# Reshaping a minibinder against an NmrA family protein

The surface our binder covers is largely greasy and rich in alanine. It takes in a beta strand near the target's N-terminus, a glycine-rich loop, the helix after that loop, and a second helix from further along the chain. The target is an NmrA family NAD(P)-binding protein from Actinomycetota, and the sequence used may be just one domain of it.

Target sequence: MPGPGRAAMIAVTGASGALGGRVAVDAAVAAGVERIVYTSFFGAAPDTTFTFGRDHFHTEEHIKQTPLAWTFLRDNIYLDFMPVFVGEGGVIRGPAGDGRAAVVARDDIAASAAVALTEDGHAGAAYAMTGPEALTLAEVAQQVGQAAGRLVTYVPEARASRSPSGAPEWEIEGWVTSYAAIAAGELEPVSEDVERLTGRKPISLAGFLRDNQDSYRHLVKT

Starting binder, 87 residues: MSKEFVVFIEVDEEELKNKENYEKFVELLKILIEAGADVGIFEGDDIEPFIAAFRAYGYNTKRVKFSDINEEIIKELIEAVIKAKKS

Folding the sequences together gives this model.
Amino acid sequence: MPGPGRAAMIAVTGASGALGGRVAVDAAVAAGVERIVYTSFFGAAPDTTFTFGRDHFHTEEHIKQTPLAWTFLRDNIYLDFMPVFVGEGGVIRGPAGDGRAAVVARDDIAASAAVALTEDGHAGAAYAMTGPEALTLAEVAQQVGQAAGRLVTYVPEARASRSPSGAPEWEIEGWVTSYAAIAAGELEPVSEDVERLTGRKPISLAGFLRDNQDSYRHLVKT
Amino acid sequence: MSKEFVVFIEVDEEELKNKENYEKFVELLKILIEAGADVGIFEGDDIEPFIAAFRAYGYNTKRVKFSDINEEIIKELIEAVIKAKKS
Repeated sequence: MPGPGRAAMIAVTGASGALGGRVAVDAAVAAGVERIVYTSFFGAAPDTTFTFGRDHFHTEEHIKQTPLAWTFLRDNIYLDFMPVFVGEGGVIRGPAGDGRAAVVARDDIAASAAVALTEDGHAGAAYAMTGPEALTLAEVAQQVGQAAGRLVTYVPEARASRSPSGAPEWEIEGWVTSYAAIAAGELEPVSEDVERLTGRKPISLAGFLRDNQDSYRHLVKT
Repeated sequence: MSKEFVVFIEVDEEELKNKENYEKFVELLKILIEAGADVGIFEGDDIEPFIAAFRAYGYNTKRVKFSDINEEIIKELIEAVIKAKKS
């Protein structure tokens, strides 16, 4: 709860996603903004497998060079998107092998961001934002299939053969390298940071599917 | 609990690459800070979970696209900041 004298809070967000957010960061600095909560990526580093993880690392380094009091929320892959990975034939395909990812719900990211912006003590912190369990894509397929009432399977591939309809090459590379990051084990560690920030256990994939039946509607026979 | 506001200003990174828009955006933020607003920056492509999270945390929320901001909207935002400060 903010103390007496706290005025309105202005939250500024990018409409087009995480990449290239440096212009808004620079504008905020020029205006005298003091505080940023930045949604980064789990394991962001200059040499991670996931190309967007590398981009997030560079944005983090840019923010650190500003006078902004920063907090990084390093998000794992969003579990909200797991049903979208399933094709019409009930198959998830990709080069994730037997790798695991500690997928996290977007609602938990948003709740954690609200805490980090409104409560003292988070400046200079980087948090690992994960769900409660690391899942293989076979386990993801099983849970989505169970929720949708049909067989869903994962077919591991040696290379990405999926061709997203109409997507630009950088987006395709992001998809491919996200699977490769899973295969490499880069996304497997589970963290308690969501619970530490929000006071609640993070949302599981099973819980998300139970509460968000529209997320897999395309898989349910009409 | 006192009523506090969060105003979500959505901005497209491409529109900020235009220098006139960039300067207007910086000026907007300065005006709001001078009126007493605390300003925070998120980055993300879906604002709805954030609006819901702040409402659950007890805030009143308002959503505005930067591309729609004009003098009348700026006046309304300043008034909202001032009212929130007095509550």

In the starting model, the binder's first two strands hydrogen-bond to the target strand running from Arg6 to Thr13. The binder's first and second helices meet the target around Val23 to Ala31, while its third lies along target Arg106 to Glu119.

Every structure here is computed, and every verdict on binding comes from a predicted score for the interface, with nothing measured. Each step changes the parent sequence, meaning the best binder so far. Changed residues always belong to the binder, and target residues are marked as such.

## Step 1: Gly44 to Ala, Phe50 to Met, Phe54 to Leu

With Ala44, Met50 and Leu54, predicted affinity decreases. In the third helix, Met50 reaches target Ala114 and Leu117 as well as its old neighbours, but Leu54 loses the hold Phe54 had on target Leu117. Loop residue 44 only grazes the target either way. Two aromatic rings may fill this patch better, though no single change can be blamed.

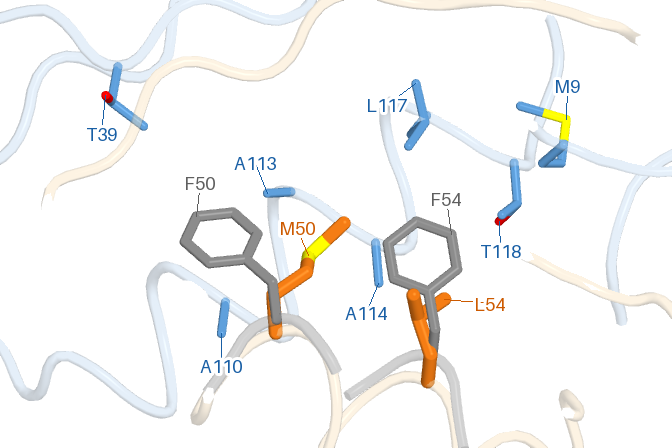
Phe50 to Met and Phe54 to Leu near target Ala110, Ala114 and Leu117, with old side chains gray, new ones orange and target residues blue. The close-ups each come from a single predicted structure, whose polar contacts are dashed; the discussion ignores those that don't recur across predictions.

## Step 2: Glu13 to Phe

Phe13 scores about level with the parent sequence and is not kept. In the first helix, Glu13 rests against target Gly20 and Val23. The ring spreads across the target's glycine-rich loop and reaches Ala24, but leaves Val23. Touching more residues does not by itself improve the prediction.

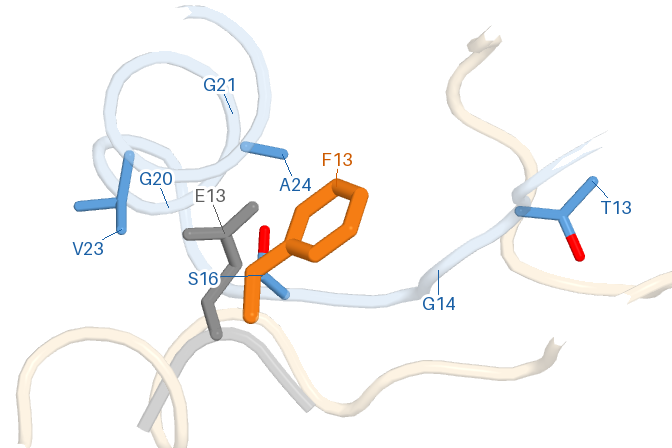
Glu13 to Phe beside target Gly14, Ser16, Gly20, Gly21 and Ala24.

## Step 3: Glu4 to Met, Tyr22 to Lys, Phe50 to Val

Combining Met4, Lys22 and Val50 brings a large predicted loss. No reliable complex emerges, so only the old contacts can guide us. Glu4 hardly meets the target, whereas Tyr22, in the second helix, covers target Val23 and Ala27, and Phe50 covers target Ala110 and Ala113. Stripping a ring from both helices is a plausible cause.

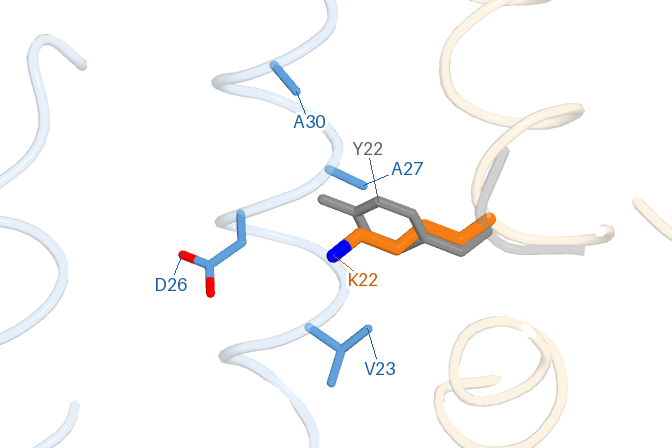
Tyr22 to Lys near target Val23, Asp26, Ala27 and Ala30.

## Step 4: Glu13 to Arg, Tyr22 to Phe, Val26 to Leu

The variant with Arg13, Phe22 and Leu26 is expected to be a much weaker binder, and its placement is uncertain. All three positions face the target's Val23 to Ala31 stretch. Reversing a charge, removing a hydroxyl or crowding the alanines that Val26 touches could each matter, and this step cannot separate them.

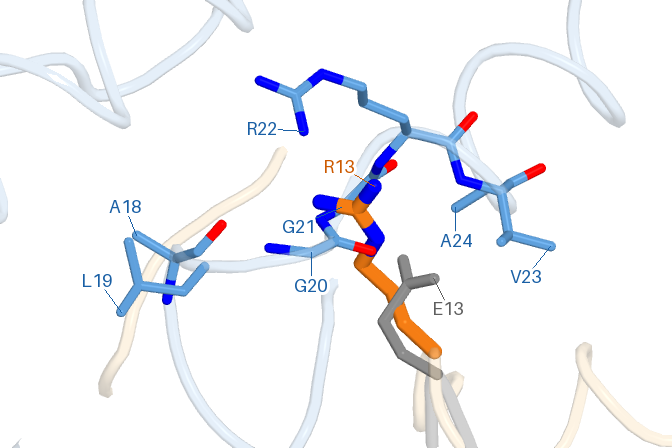
Glu13 to Arg, laid onto the earlier design's pose, near target Gly20, Arg22 and Val23.

## Step 5: Val7 to Ile, Asn21 to Asp, Asp38 to Asn

Together, Ile7, Asp21 and Asn38 are predicted to weaken binding. Ile7, in the first strand, loses a backbone hydrogen bond to target Ala11. Asn38, in the second, gives up the salt bridge to target Arg6 and a backbone bond to target Ile10. Residue 21 makes no lasting contact. Frayed strand pairing is a likely explanation.

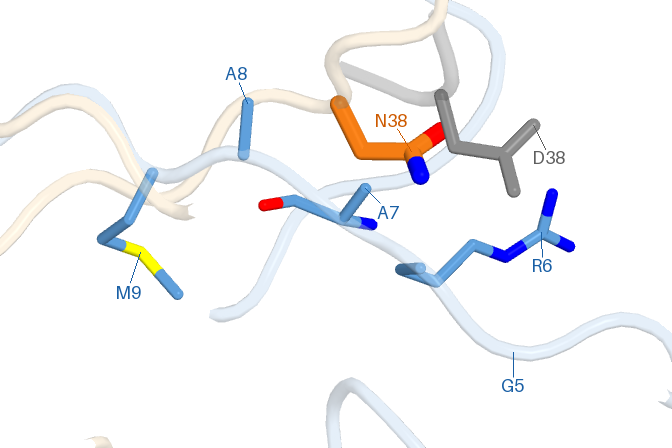
Asp38 to Asn beside target Arg6, Ala7 and Ala8.

## Step 6: Lys85 to Val

Predicted affinity holds steady with Val85, so the parent sequence stays. Near the end of the last helix, Lys85 leans on target Ala7, while the shorter valine only brushes it. This peripheral contact seems to contribute little.

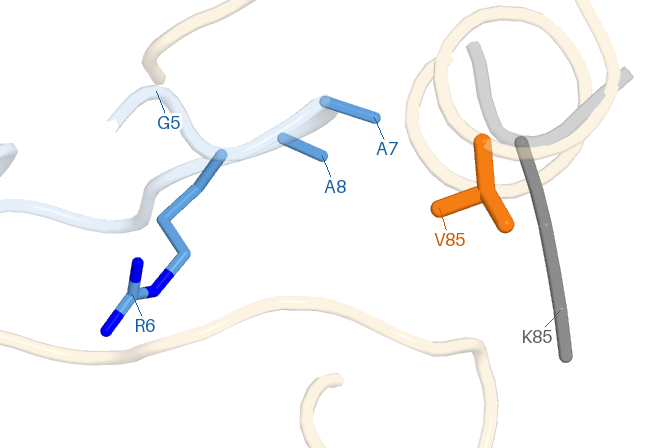
Lys85 to Val near target Arg6, Ala7 and Ala8.

## Step 7: Glu43 to Lys

Lys43 alone scores far below the parent sequence, leaving no dependable model of the complex. Glu43, in the second strand, lies against target Ala18 and Tyr38 and hydrogen-bonds to the backbone of target Leu19. Backbone NH groups in such a loop can welcome a carboxylate, and a positive charge probably suits them poorly.

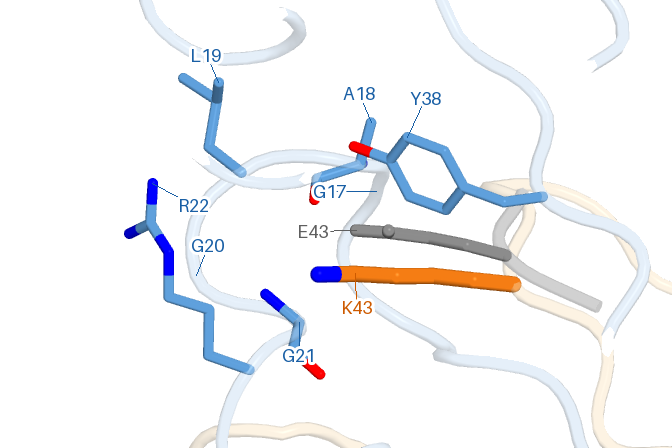
Glu43 to Lys, laid onto the earlier design's pose, near target Ala18, Leu19 and Tyr38.

## Step 8: Phe50 to Tyr

Tyr50 is predicted to strengthen binding and joins the parent sequence. The ring still sits on target Ala110 and Ala113, and its hydroxyl has no evident partner. Elsewhere, binder Glu13 gains a hydrogen bond to the backbone of target Val23, while binder Glu43 loses its bond to target Leu19. The contacts do not clearly explain the improvement.

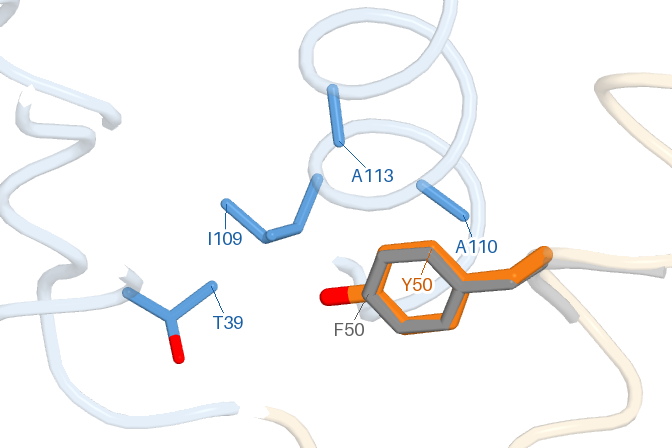
Phe50 to Tyr beside target Ile109, Ala110 and Ala113.

## Step 9: Glu10 to Asn, Tyr22 to Arg, Gly44 to His

Introducing Asn10, Arg22 and His44 gives a predicted loss. Tyr22 spans target Val23, Asp26 and Ala27 and hydrogen-bonds to the last one's backbone, but arginine keeps only Val23. His44 shifts a backbone bond from target Thr13 to Gly14, and residue 10 remains marginal. Lost tyrosine packing is the leading suspect, though it is not tested alone.

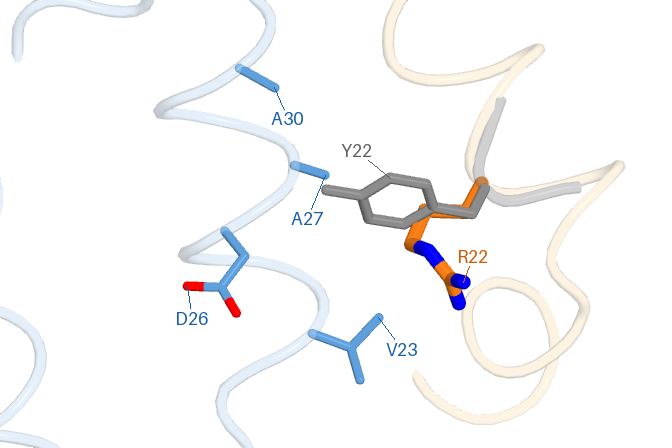
Tyr22 to Arg near target Val23, Asp26 and Ala27.

## Step 10: Asp12 to Gln, Glu13 to Leu, Ala37 to Phe

With Gln12, Leu13 and Phe37, predicted affinity decreases sharply, and the binder finds no convincing position. Asp12 only skims the target. Leucine cannot reproduce Glu13's hydrogen bonds to the backbone of target Arg22 and Val23, although Phe13 was tolerated earlier. A bulky ring at loop position 37, where alanine touches target Ile10, may also crowd the strands.

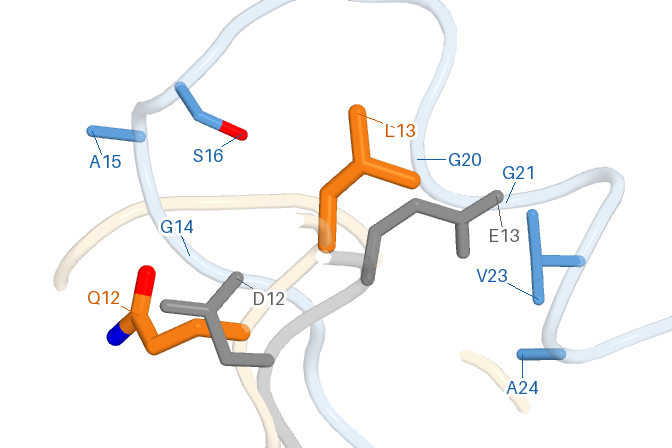
Glu13 to Leu and Asp12 to Gln near target Ala15, Gly21 and Val23.

## Step 11: Lys17 to Pro, Asp46 to Gly, Ala53 to Ser

Pro17, Gly46 and Ser53 leave predicted affinity essentially unchanged and are not carried forward. Gly46 gives up a loop salt bridge to target Arg106, while Ser53, in the third helix, adds a hydrogen bond to the backbone of target Ala111. Residue 17 stays at the fringe. The effects may cancel, or each may be small.

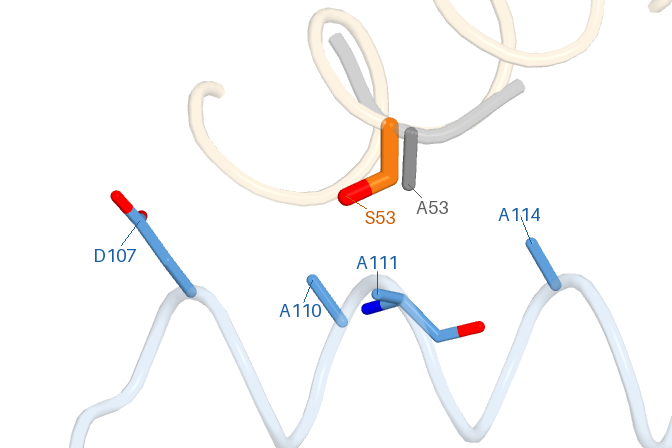
Ala53 to Ser beside target Ala110 and Ala111.

## Step 12: Glu43 to Tyr

Tyr43 scores above the parent sequence and is kept. Like the glutamate, it contacts target Tyr38 and Thr39. It also packs against target Gly14 and Gly21 and hydrogen-bonds to the backbone of Gly21. Glycines leave room for a flat ring, so tyrosine probably fills this site while still offering a polar tip, without the charge that lysine brought.

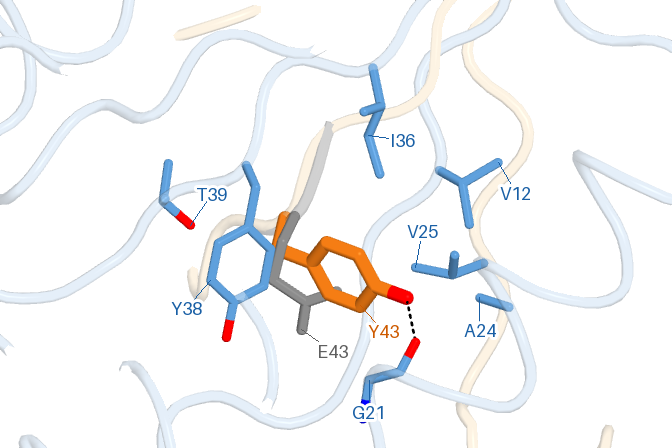
Glu43 to Tyr among target Val12, Gly21, Ile36 and Tyr38.

## Step 13: Asp38 to Asn

On its own, Asn38 is predicted to bind about as well as the parent sequence, which stands. Here Asp38 already lacks its salt bridge, and the change trades a backbone bond to target Ala8 for packing on target Arg6. The charge looks dispensable now, but this different parent cannot settle what happened in step 5.

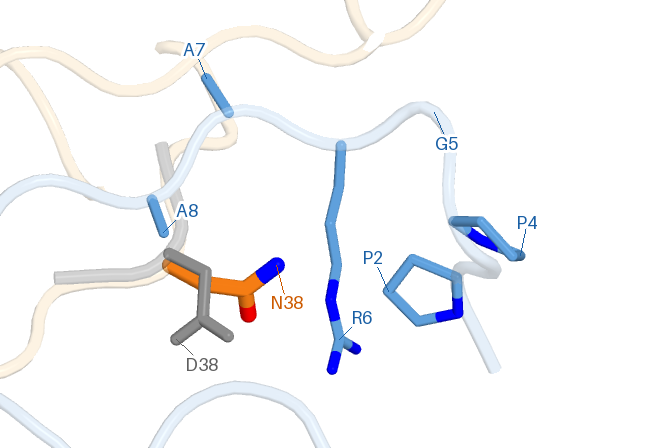
Asp38 to Asn near target Gly5, Arg6 and Ala8.

## Step 14: Val6 to Ser

Ser6 yields neither a predicted gain nor a loss, so valine stays. The serine lets go of target Met9, while binder Val11 picks up a backbone bond to target Gly14. Strand pairing depends on main-chain atoms, which may explain why this side chain can shrink.

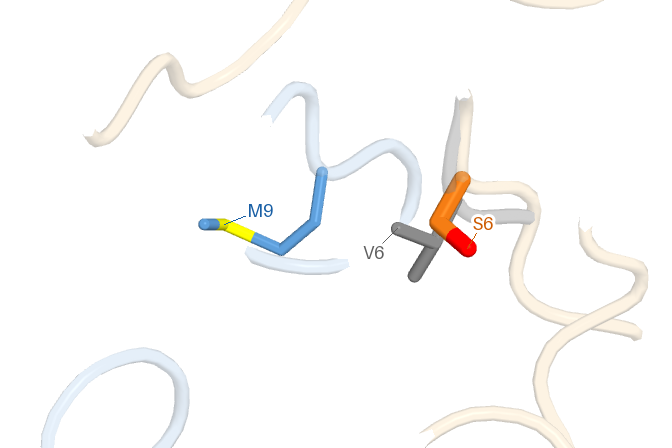
Val6 to Ser beside target Met9.

## Step 15: Phe25 to Leu, Pro49 to Lys, Tyr59 to Gln

The design with Leu25, Lys49 and Gln59 is expected to be a weaker binder. Leu25, in the second helix, no longer reaches target Val12, and loop residue Gln59 loses most of tyrosine's contact with target Thr118. Lys49, in the third helix, forms a salt bridge with target Asp107 but sits near the like-charged target Arg106. Lost aromatic packing may outweigh any benefit.

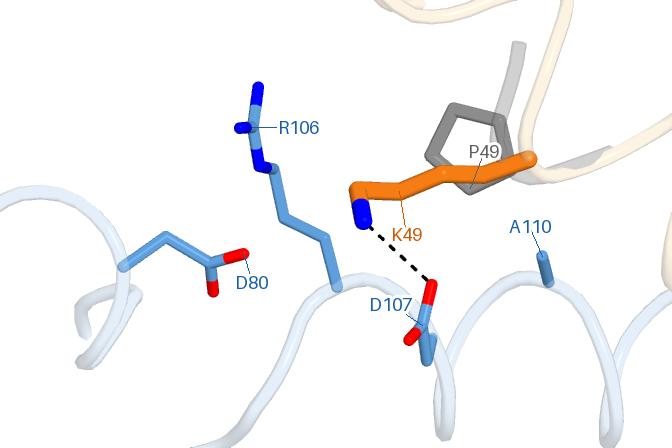
Pro49 to Lys near target Arg106 and Asp107.

## Step 16: Ala37 to Val, Pro49 to Lys, Tyr57 to Arg

Val37, Lys49 and Arg57 together produce a predicted gain, and all three are kept. Val37 packs against target Ala7 and Ala8, where alanine now barely reached. Arg57, in the third helix, replaces tyrosine's hydrogen bond to target Glu119 with a salt bridge and also bonds to target Thr118. Lys49 again pairs with target Asp107. Matching these acids plausibly helps, but Lys49 also appeared in step 15, and no change earns the credit alone.

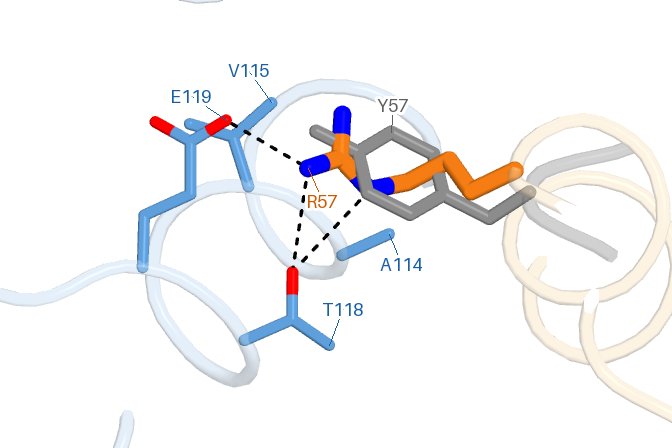
Tyr57 to Arg beside target Ala114, Val115, Thr118 and Glu119.

## The resulting design

The best design comes from step 16 and carries Ala37 to Val, Glu43 to Tyr, Pro49 to Lys, Phe50 to Tyr and Tyr57 to Arg. It scores far above the start, with a confidently modelled interface.

Final binder: MSKEFVVFIEVDEEELKNKENYEKFVELLKILIEAGVDVGIFYGDDIEKYIAAFRARGYNTKRVKFSDINEEIIKELIEAVIKAKKS

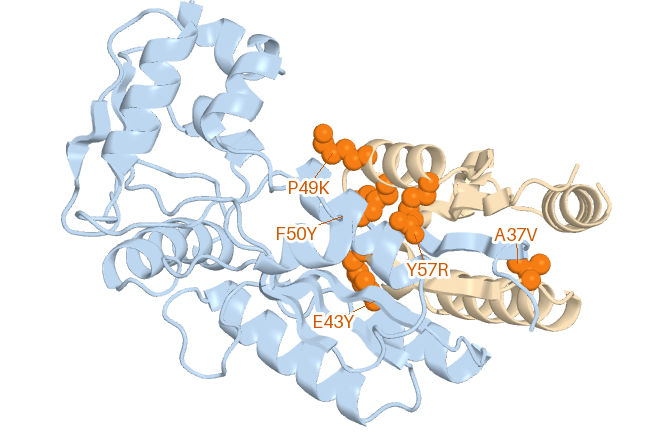
The whole final complex, with the target pale blue, the binder pale orange and side chains that differ from the start as orange spheres.

## What this target wants

The predictions favor a binder that pairs its backbone with the target's N-terminal strand, through binder residues 5 to 11 and 38 to 44, and covers the flanking helices with hydrophobic side chains. The clearest preferences, each tested alone, are tyrosine at binder position 43, against the glycine-rich loop, and at 50, over target Ala110 and Ala113.

Evidence from combined changes supports keeping binder Tyr22, Phe25, Phe54 and Tyr59. It also favors a modest hydrophobic residue at 37 and positive side chains at 49 and 57, facing target Asp107 and Glu119. Binder positions 6, 13, 38 and 85 each tolerate at least one substitution.

The predictions argue most directly against lysine at 43. More tentatively, they discourage replacing the interface rings with small aliphatic side chains, putting a positive charge at 22, adding a bulky ring at 37, or loosening the strand pairing.